Interviewer: What surface of the target does this binder cover?

Designer: The target is the plant serine/threonine kinase SAPK9, and the site is a stretch of its loops together with neighbouring helices. No binder here has been made or tested; both structures and binding effects are predictions.

Interviewer: The target's sequence is: MERAAAGPLGMEMPIMHDGDRYELVKEIGSGNFGVARLMRNRASGDLVAVKYIDRGEKIDENVQREIINHRSLRHPNIIRFKEVILTPTHLAIVMEYASGGELFERICSAGRFSEDEARFFFQQLISGVSYCHSMQVCHRDLKLENTLLDGSTAPRLKICDFGYSKSSVLHSQPKSTVGTPAYIAPEVLLKKEYDGKIADVWSCGVTLYVMLVGAYPFEDPEDPKNFRKTIQKILGVQYSIPDYVHISPECRDLITRIFVGNPASRITMPEIKNHPWFMKNIPADLMDDGMVSNQYEEPDQPMQNMNEIMQILAEATIPAAGTSGINQFLTDSLDLDDDMEDMDSDLDLDIESSGEIVYAM

The starting minibinder, 77 residues long, is: DEEAEEWRKDTLNILDFLEFLAEFKGDDEAYEETQEVMELVRSGGIDASDEDDRLEAYERIKAIFERRGLFDSQFYR

The two are predicted to dock like this:
Amino acid sequence: MERAAAGPLGMEMPIMHDGDRYELVKEIGSGNFGVARLMRNRASGDLVAVKYIDRGEKIDENVQREIINHRSLRHPNIIRFKEVILTPTHLAIVMEYASGGELFERICSAGRFSEDEARFFFQQLISGVSYCHSMQVCHRDLKLENTLLDGSTAPRLKICDFGYSKSSVLHSQPKSTVGTPAYIAPEVLLKKEYDGKIADVWSCGVTLYVMLVGAYPFEDPEDPKNFRKTIQKILGVQYSIPDYVHISPECRDLITRIFVGNPASRITMPEIKNHPWFMKNIPADLMDDGMVSNQYEEPDQPMQNMNEIMQILAEATIPAAGTSGINQFLTDSLDLDDDMEDMDSDLDLDIESSGEIVYAM
Amino acid sequence: DEEAEEWRKDTLNILDFLEFLAEFKGDDEAYEETQEVMELVRSGGIDASDEDDRLEAYERIKAIFERRGLFDSQFYR
């Protein structure tokens, strides 16, 4: 790990080029959020996903809070946070790579799932979401694009997209910056303050419905970008299960208890875990949140120190040196036109200042 | 071009959603601000092919989302 040069205050921050520890496998995507890459840990051979966010204003308080929250989460159904790395130009967020793609794509390939397959994934979804709630974290953007699968034969569901990892990390193309309201609980649309835990229940219900039906409950399939129409259906709780979809009375009961417009009357996460449909054939390791935590084996590698994370995040809020207007301004003196290209004998500390950087006057 | 037209269509869909929500809740300030942005996008006052204009529109729309408490849903990013 390369250490940052001491600044005017004598402080040293760890700067590490991601290439020193990670080998690029391929680009996953790019967009307004930055660049995402599939990388291989050179020491272990493990694949990881890495999201890059420009240093500076893009590292706002929300991004920082979501990284800190994600770092605290340890569950088999949640994409594992691994570390943050401060590079000369970017904040790099290293996390688990889920090689099985999106749950959405699996549903599209199948058309719709059987109740047994839907239950298999729903049990894992509820396990992961209820764990987040026990850690005082509400996802608040649960949707099929944020639900990934590992590559195992009986796929493991992996919840992702804790704000900073949205859309570009695990897809070959960046998703649109426009989200769909199809997952949003009525109270999220109507209120400034709402119970995020109970709003997540609604979003899980939408995922369940899509698994069973192959279509969104509150979206017109003929006009999916008609967000006004979608919102009207959500607010009126206007959905139906097509006649050709044959689901058990227990499954229908659960769906009906989830899609309740009044959040105070909606089924809660503990009640879902005790619902007859949910409990059918439930693996023993999912019957108790404590058992799930006990059976999840942590990696041997130590977790990145929280103080180090906080220092990296704080430094990441400062625009990159060498390519920023600040660096140009600080080095712009009467003498510097001759010496601009020879700024630094330790070039690995100042990653790639373009010679095209123009002096600001 | 094709990218600019897609952006315009998606942006107008978001604005139509915000207009509906502002009207439904009786939020006159949000309604008027939403309509101002819609008019600019429709008229070309916000140039869909200009990245700076798209960024300005994004920030205005984001502010409407934040004022309405939809920030945590991450509906528009």

The first candidate changes binder isoleucine 14 to tryptophan and aspartate 72 to glutamine. Which way, if any, does binding move?

Designer: It is predicted to stay put, so neither edit is kept. Position 14 lies in the first helix and 72 in a loop. Neither version docks reliably, so contacts explain nothing here.

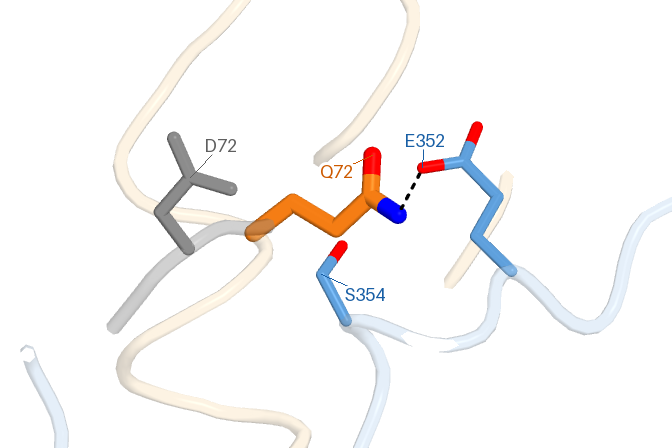
Aspartate 72 to glutamine, with the old binder laid onto the new pose, shows the old side chain in gray, the new in orange, and target Glu352 and Ser354 in blue. Throughout, dashed lines are the polar contacts of just the one model drawn; some don't hold up in repeat predictions, and the text doesn't count them.

Interviewer: True or false: with lysine 25 to alanine, the binder binds less well than the start.

Designer: True, as predicted, and the start stands. The edit strips a long, charged side chain from the first helix, but both placements are too uncertain to show why that matters.

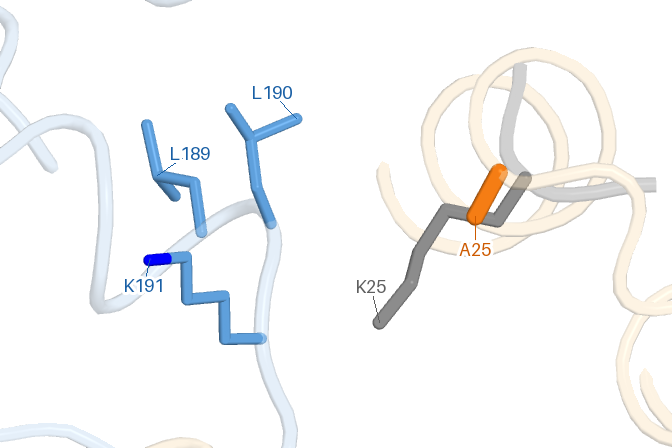
Lysine 25 to alanine is shown with target Leu189, Leu190 and Lys191.

Interviewer: Would phenylalanine 17 to methionine hurt the grip?

Designer: No, the predicted grip improves greatly, making this the best design so far. The binder now takes a credible position, with Met17 in its first helix against target Phe227 and Ile231. A flexible hydrophobic chain may fit that patch better than a rigid ring.

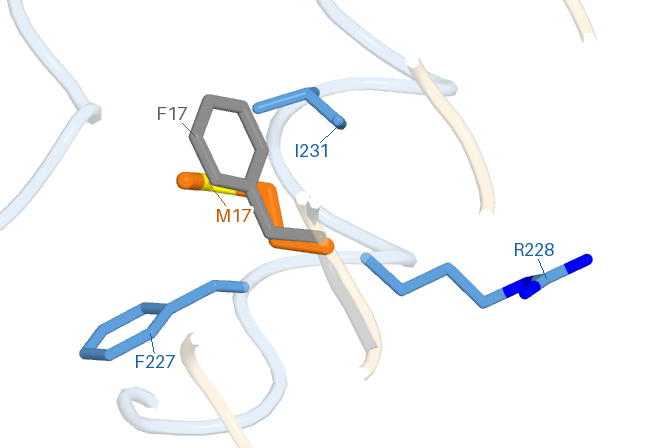
Phenylalanine 17 to methionine appears with target Phe227, Arg228 and Ile231, the old binder laid onto the new pose.

Interviewer: In what direction does phenylalanine 20 to leucine move binding?

Designer: Sharply downward in the prediction, so Phe20 stays. From the first helix, its ring spans target Arg228, Ile231, Gln232 and Leu235. Leucine reaches only Arg228 and Ile231, and the binder shifts. Breadth seems to matter here as well as hydrophobicity.

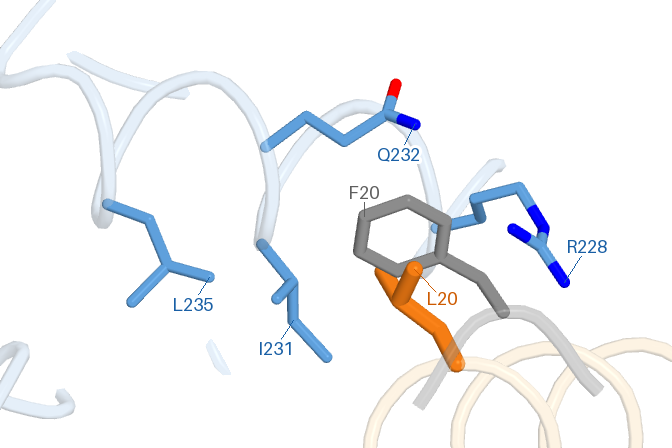
Phenylalanine 20 to leucine is shown with target Arg228, Ile231, Gln232 and Leu235.

Interviewer: True or false: phenylalanine 24 to lysine with arginine 68 to leucine weakens binding.

Designer: False; predicted binding improves, and both edits carry forward. Lys24 lies against target Leu190 and Leu235, as the phenylalanine does. In the third helix, Leu68 grazes target Lys192, whereas arginine has no stable partner. The binder also sits differently, and neither edit can take sole credit.

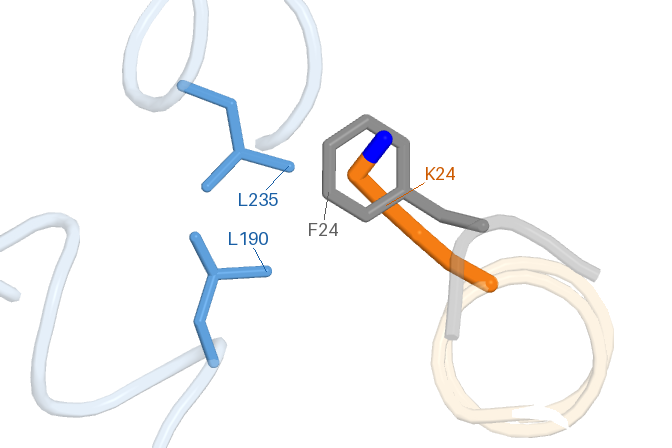
Phenylalanine 24 to lysine is shown with target Leu190 and Leu235.

Interviewer: Would aspartate 16 to serine, phenylalanine 71 to aspartate and glutamine 74 to aspartate hurt the grip?

Designer: No, it is expected to hold steady, and none is kept. Ser16 retains a backbone hydrogen bond to target Arg228 but loses the salt bridge and packing. In the binder's loop, position 71 trades packing against target Arg140 for a salt bridge with Lys166, while 74 stays against target Ile184. Gains and losses may cancel.

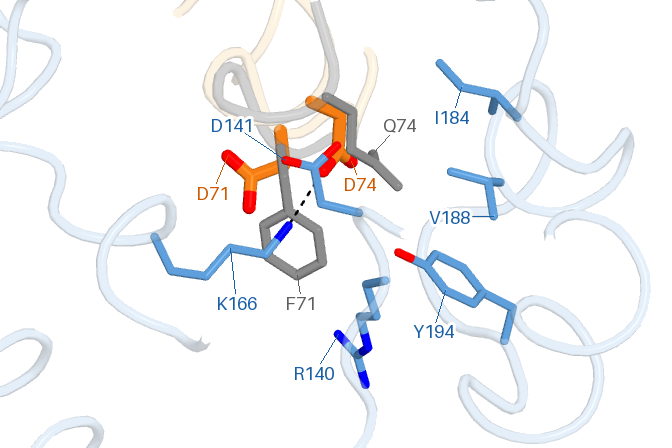
Glutamine 74 to aspartate and phenylalanine 71 to aspartate appear with target Arg140, Lys166 and Ile184.

Interviewer: Which way does lysine 24 to leucine move binding?

Designer: Neither way, by prediction, so Lys24 remains. Leucine keeps target Leu190 but loses Leu235, and binder Leu21 slips off target Ile231. Extra hydrophobicity apparently buys nothing here.

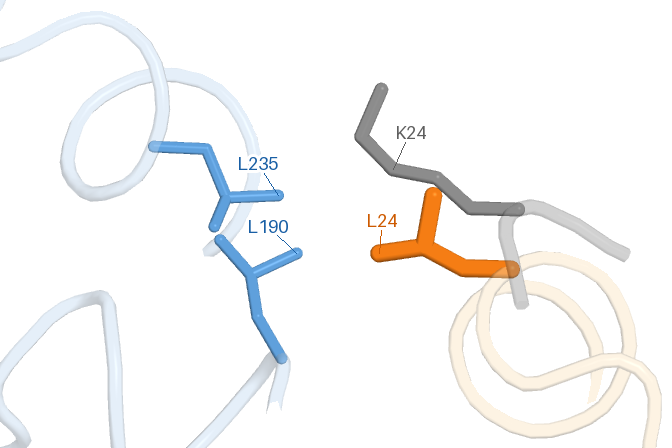
Lysine 24 to leucine is shown with target Leu190 and Leu235.

Interviewer: True or false: lysine 25 to threonine, phenylalanine 71 to arginine and aspartate 72 to proline leave this candidate behind the best design so far.

Designer: False; it is predicted to bind better, and all three carry forward. Thr25 stays against target Leu190 but lacks lysine's hydrogen bond to the Leu189 backbone. Arg71, like phenylalanine, rests against target Arg140, now bringing like charges together. Position 72 swaps a glancing touch on target Ser168 for one on Asp337. Proline might stiffen the loop, but the contacts don't explain the gain.

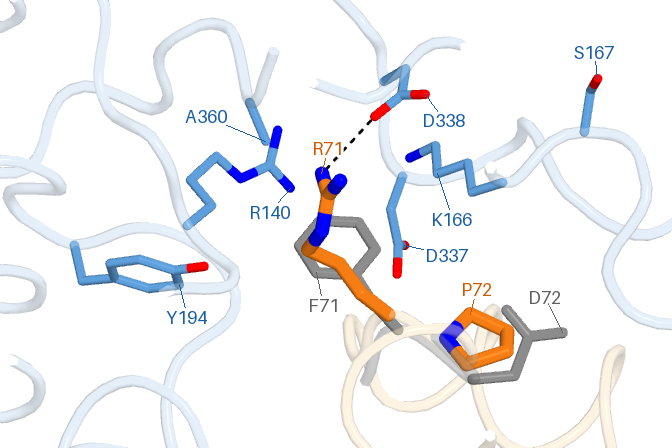
Phenylalanine 71 to arginine and aspartate 72 to proline appear with target Arg140, Lys166 and Asp337.

Interviewer: Would glutamate 3 to aspartate with aspartate 16 to serine hurt binding?

Designer: No, computed binding holds, and neither is adopted. Asp3 meets target Pro174 and Lys175, where glutamate has no lasting contact. Ser16 replaces the salt bridge to target Arg228 with a hydrogen bond, suggesting that charge is dispensable. Elsewhere, binder Arg77 loses its hydrogen bond to target Asn32.

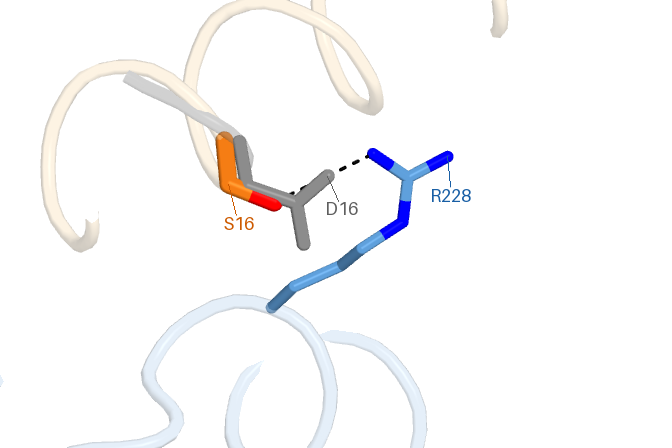
Aspartate 16 to serine is shown with target Arg228.

Interviewer: Where does binding go with aspartate 10 to glutamine, lysine 62 to glutamate and arginine 71 to phenylalanine?

Designer: It stays about level in the prediction, so these edits are dropped. Gln10 keeps target Val178 but loses the salt bridge to Lys225. Position 62, in the third helix, goes from brushing target Phe329 to lying against Val169 and Leu170, hydrogen bonding to the latter's backbone. Position 71 moves from target Arg140 to Lys166, removing the like-charge pairing, but binder Gln74 loses its hydrogen bond to that arginine's backbone. These changes plausibly offset each other.

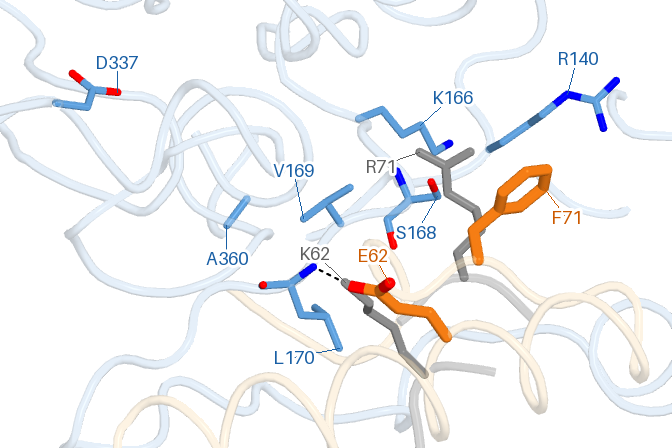
Arginine 71 to phenylalanine and lysine 62 to glutamate appear with target Arg140, Lys166, Val169 and Leu170.

Interviewer: True or false: binding suffers with aspartate 16 to tyrosine, lysine 62 to threonine and glutamate 66 to leucine.

Designer: False; modelled binding is about the same, and the best design so far stands. Tyr16 only skims target Arg228, giving up aspartate's bonds. Thr62 now meets target Ser168, which the previously unengaged position 66 also brushes. The binder shifts and sheds some loop contacts, perhaps compensated by its Tyr58 reaching target His171.

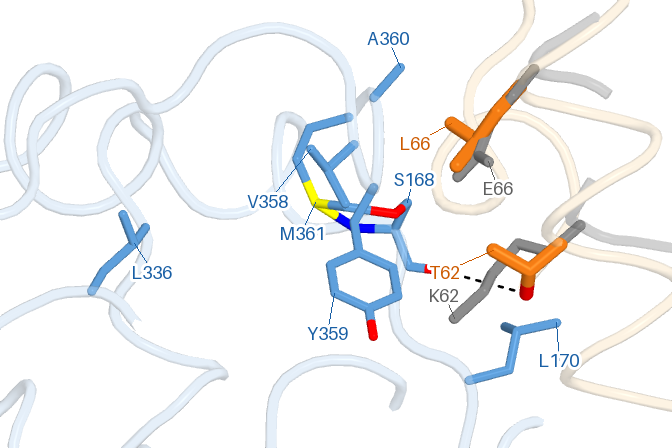
Lysine 62 to threonine and glutamate 66 to leucine appear with target Ser168 and Leu170.

Interviewer: Would leucine 21 to lysine with arginine 67 to asparagine hurt the grip?

Designer: Yes, the predicted grip is far weaker, and both are discarded. Leu21 nestles against target Leu189 and Ile231. Lysine keeps Leu189 and hydrogen bonds to the backbone of Val188 and Lys191, but leaves Ile231. Binder Asn13 and Met17 also come off target Phe227. Position 67 keeps its backbone hydrogen bond to target Lys192, so a charge in the hydrophobic patch is the likelier cause, though the edits aren't separated.

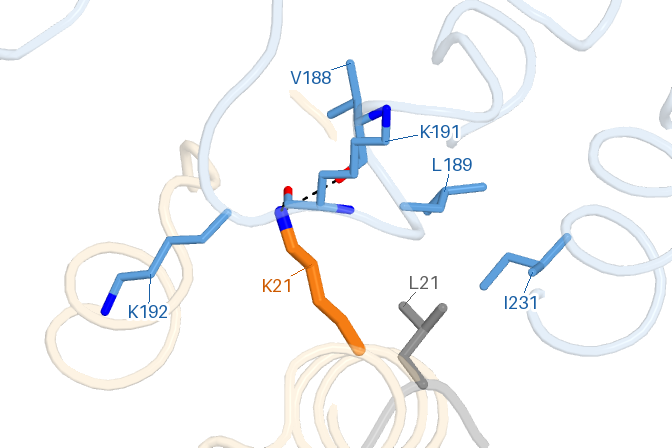
Leucine 21 to lysine is shown with target Val188, Leu189, Lys191 and Ile231.

Interviewer: In what direction do glutamate 59 to asparagine and phenylalanine 75 to glutamine move binding?

Designer: Downward, by prediction, so neither is kept. In the binder's loop, Phe75 covers target Pro181 and Ile184 and pairs its backbone with Gly179. Glutamine loses all of that, and its neighbours Ser73, Gln74 and Tyr76 lose contacts too. Position 59 gives up only a faint touch on target Phe329, so the missing ring probably matters more.

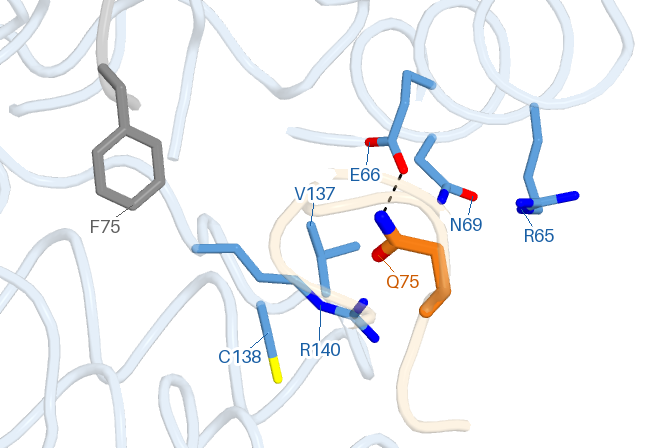
Phenylalanine 75 to glutamine appears with target Arg65, Glu66 and Arg140, the old binder laid onto the new pose.

Interviewer: True or false: with tyrosine 58 to leucine and arginine 77 to asparagine, the binder holds less well.

Designer: False; it is predicted to hold about as well, and the edits are left out. Position 58 loses only marginal contacts. Asn77 gives up the salt bridge to target Glu145 and the hydrogen bond to Asn32, but keeps backbone pairing with Thr177 and bonds to the Val178 backbone. That pairing may matter more than the charge.

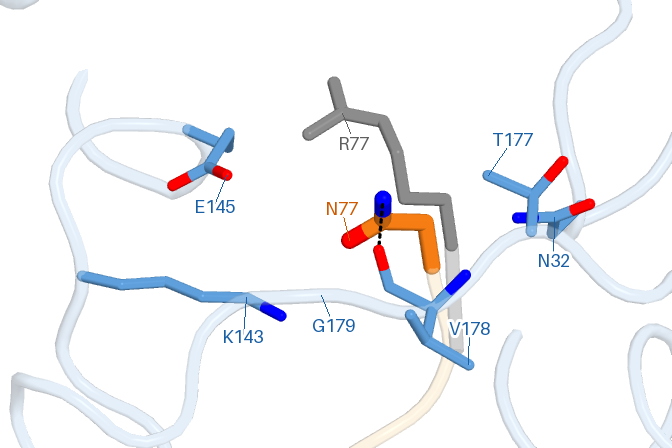
Arginine 77 to asparagine is shown with target Asn32, Glu145, Thr177 and Val178.

Interviewer: Which design comes out best overall?

Designer: The one carrying Met17, Lys24, Thr25, Leu68, Arg71 and Pro72, predicted to bind far better than the start. Its sequence is: DEEAEEWRKDTLNILDMLEFLAEKTGDDEAYEETQEVMELVRSGGIDASDEDDRLEAYERIKAIFERLGLRPSQFYR

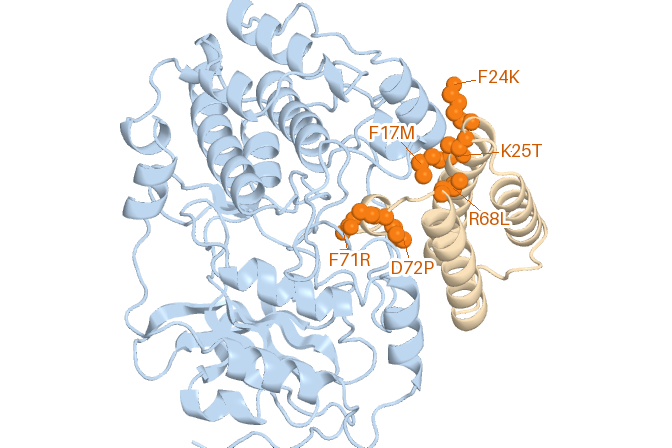
The final complex shows the target in pale blue and the binder in pale orange, with side chains that differ from the start as orange spheres.

Interviewer: So what does this target want from a binder?

Designer: The predictions favor a hydrophobic helix face over target Leu189, Phe227, Ile231 and Leu235: flexible methionine at binder position 17, a broad ring at 20 and leucine at 21. They also favor a loop that lays Phe75 over target Pro181 and Ile184 and pairs its backbone with Thr177 and Gly179. Binder position 24 is tolerant, and the salt bridges from 10, 16 and 77 appear replaceable, at least alongside other edits. They disfavor phenylalanine at 17, leucine at 20 and, in the starting design, alanine at 25. Judging from paired edits, a charge at 21 and a polar side chain at 75 are also best avoided.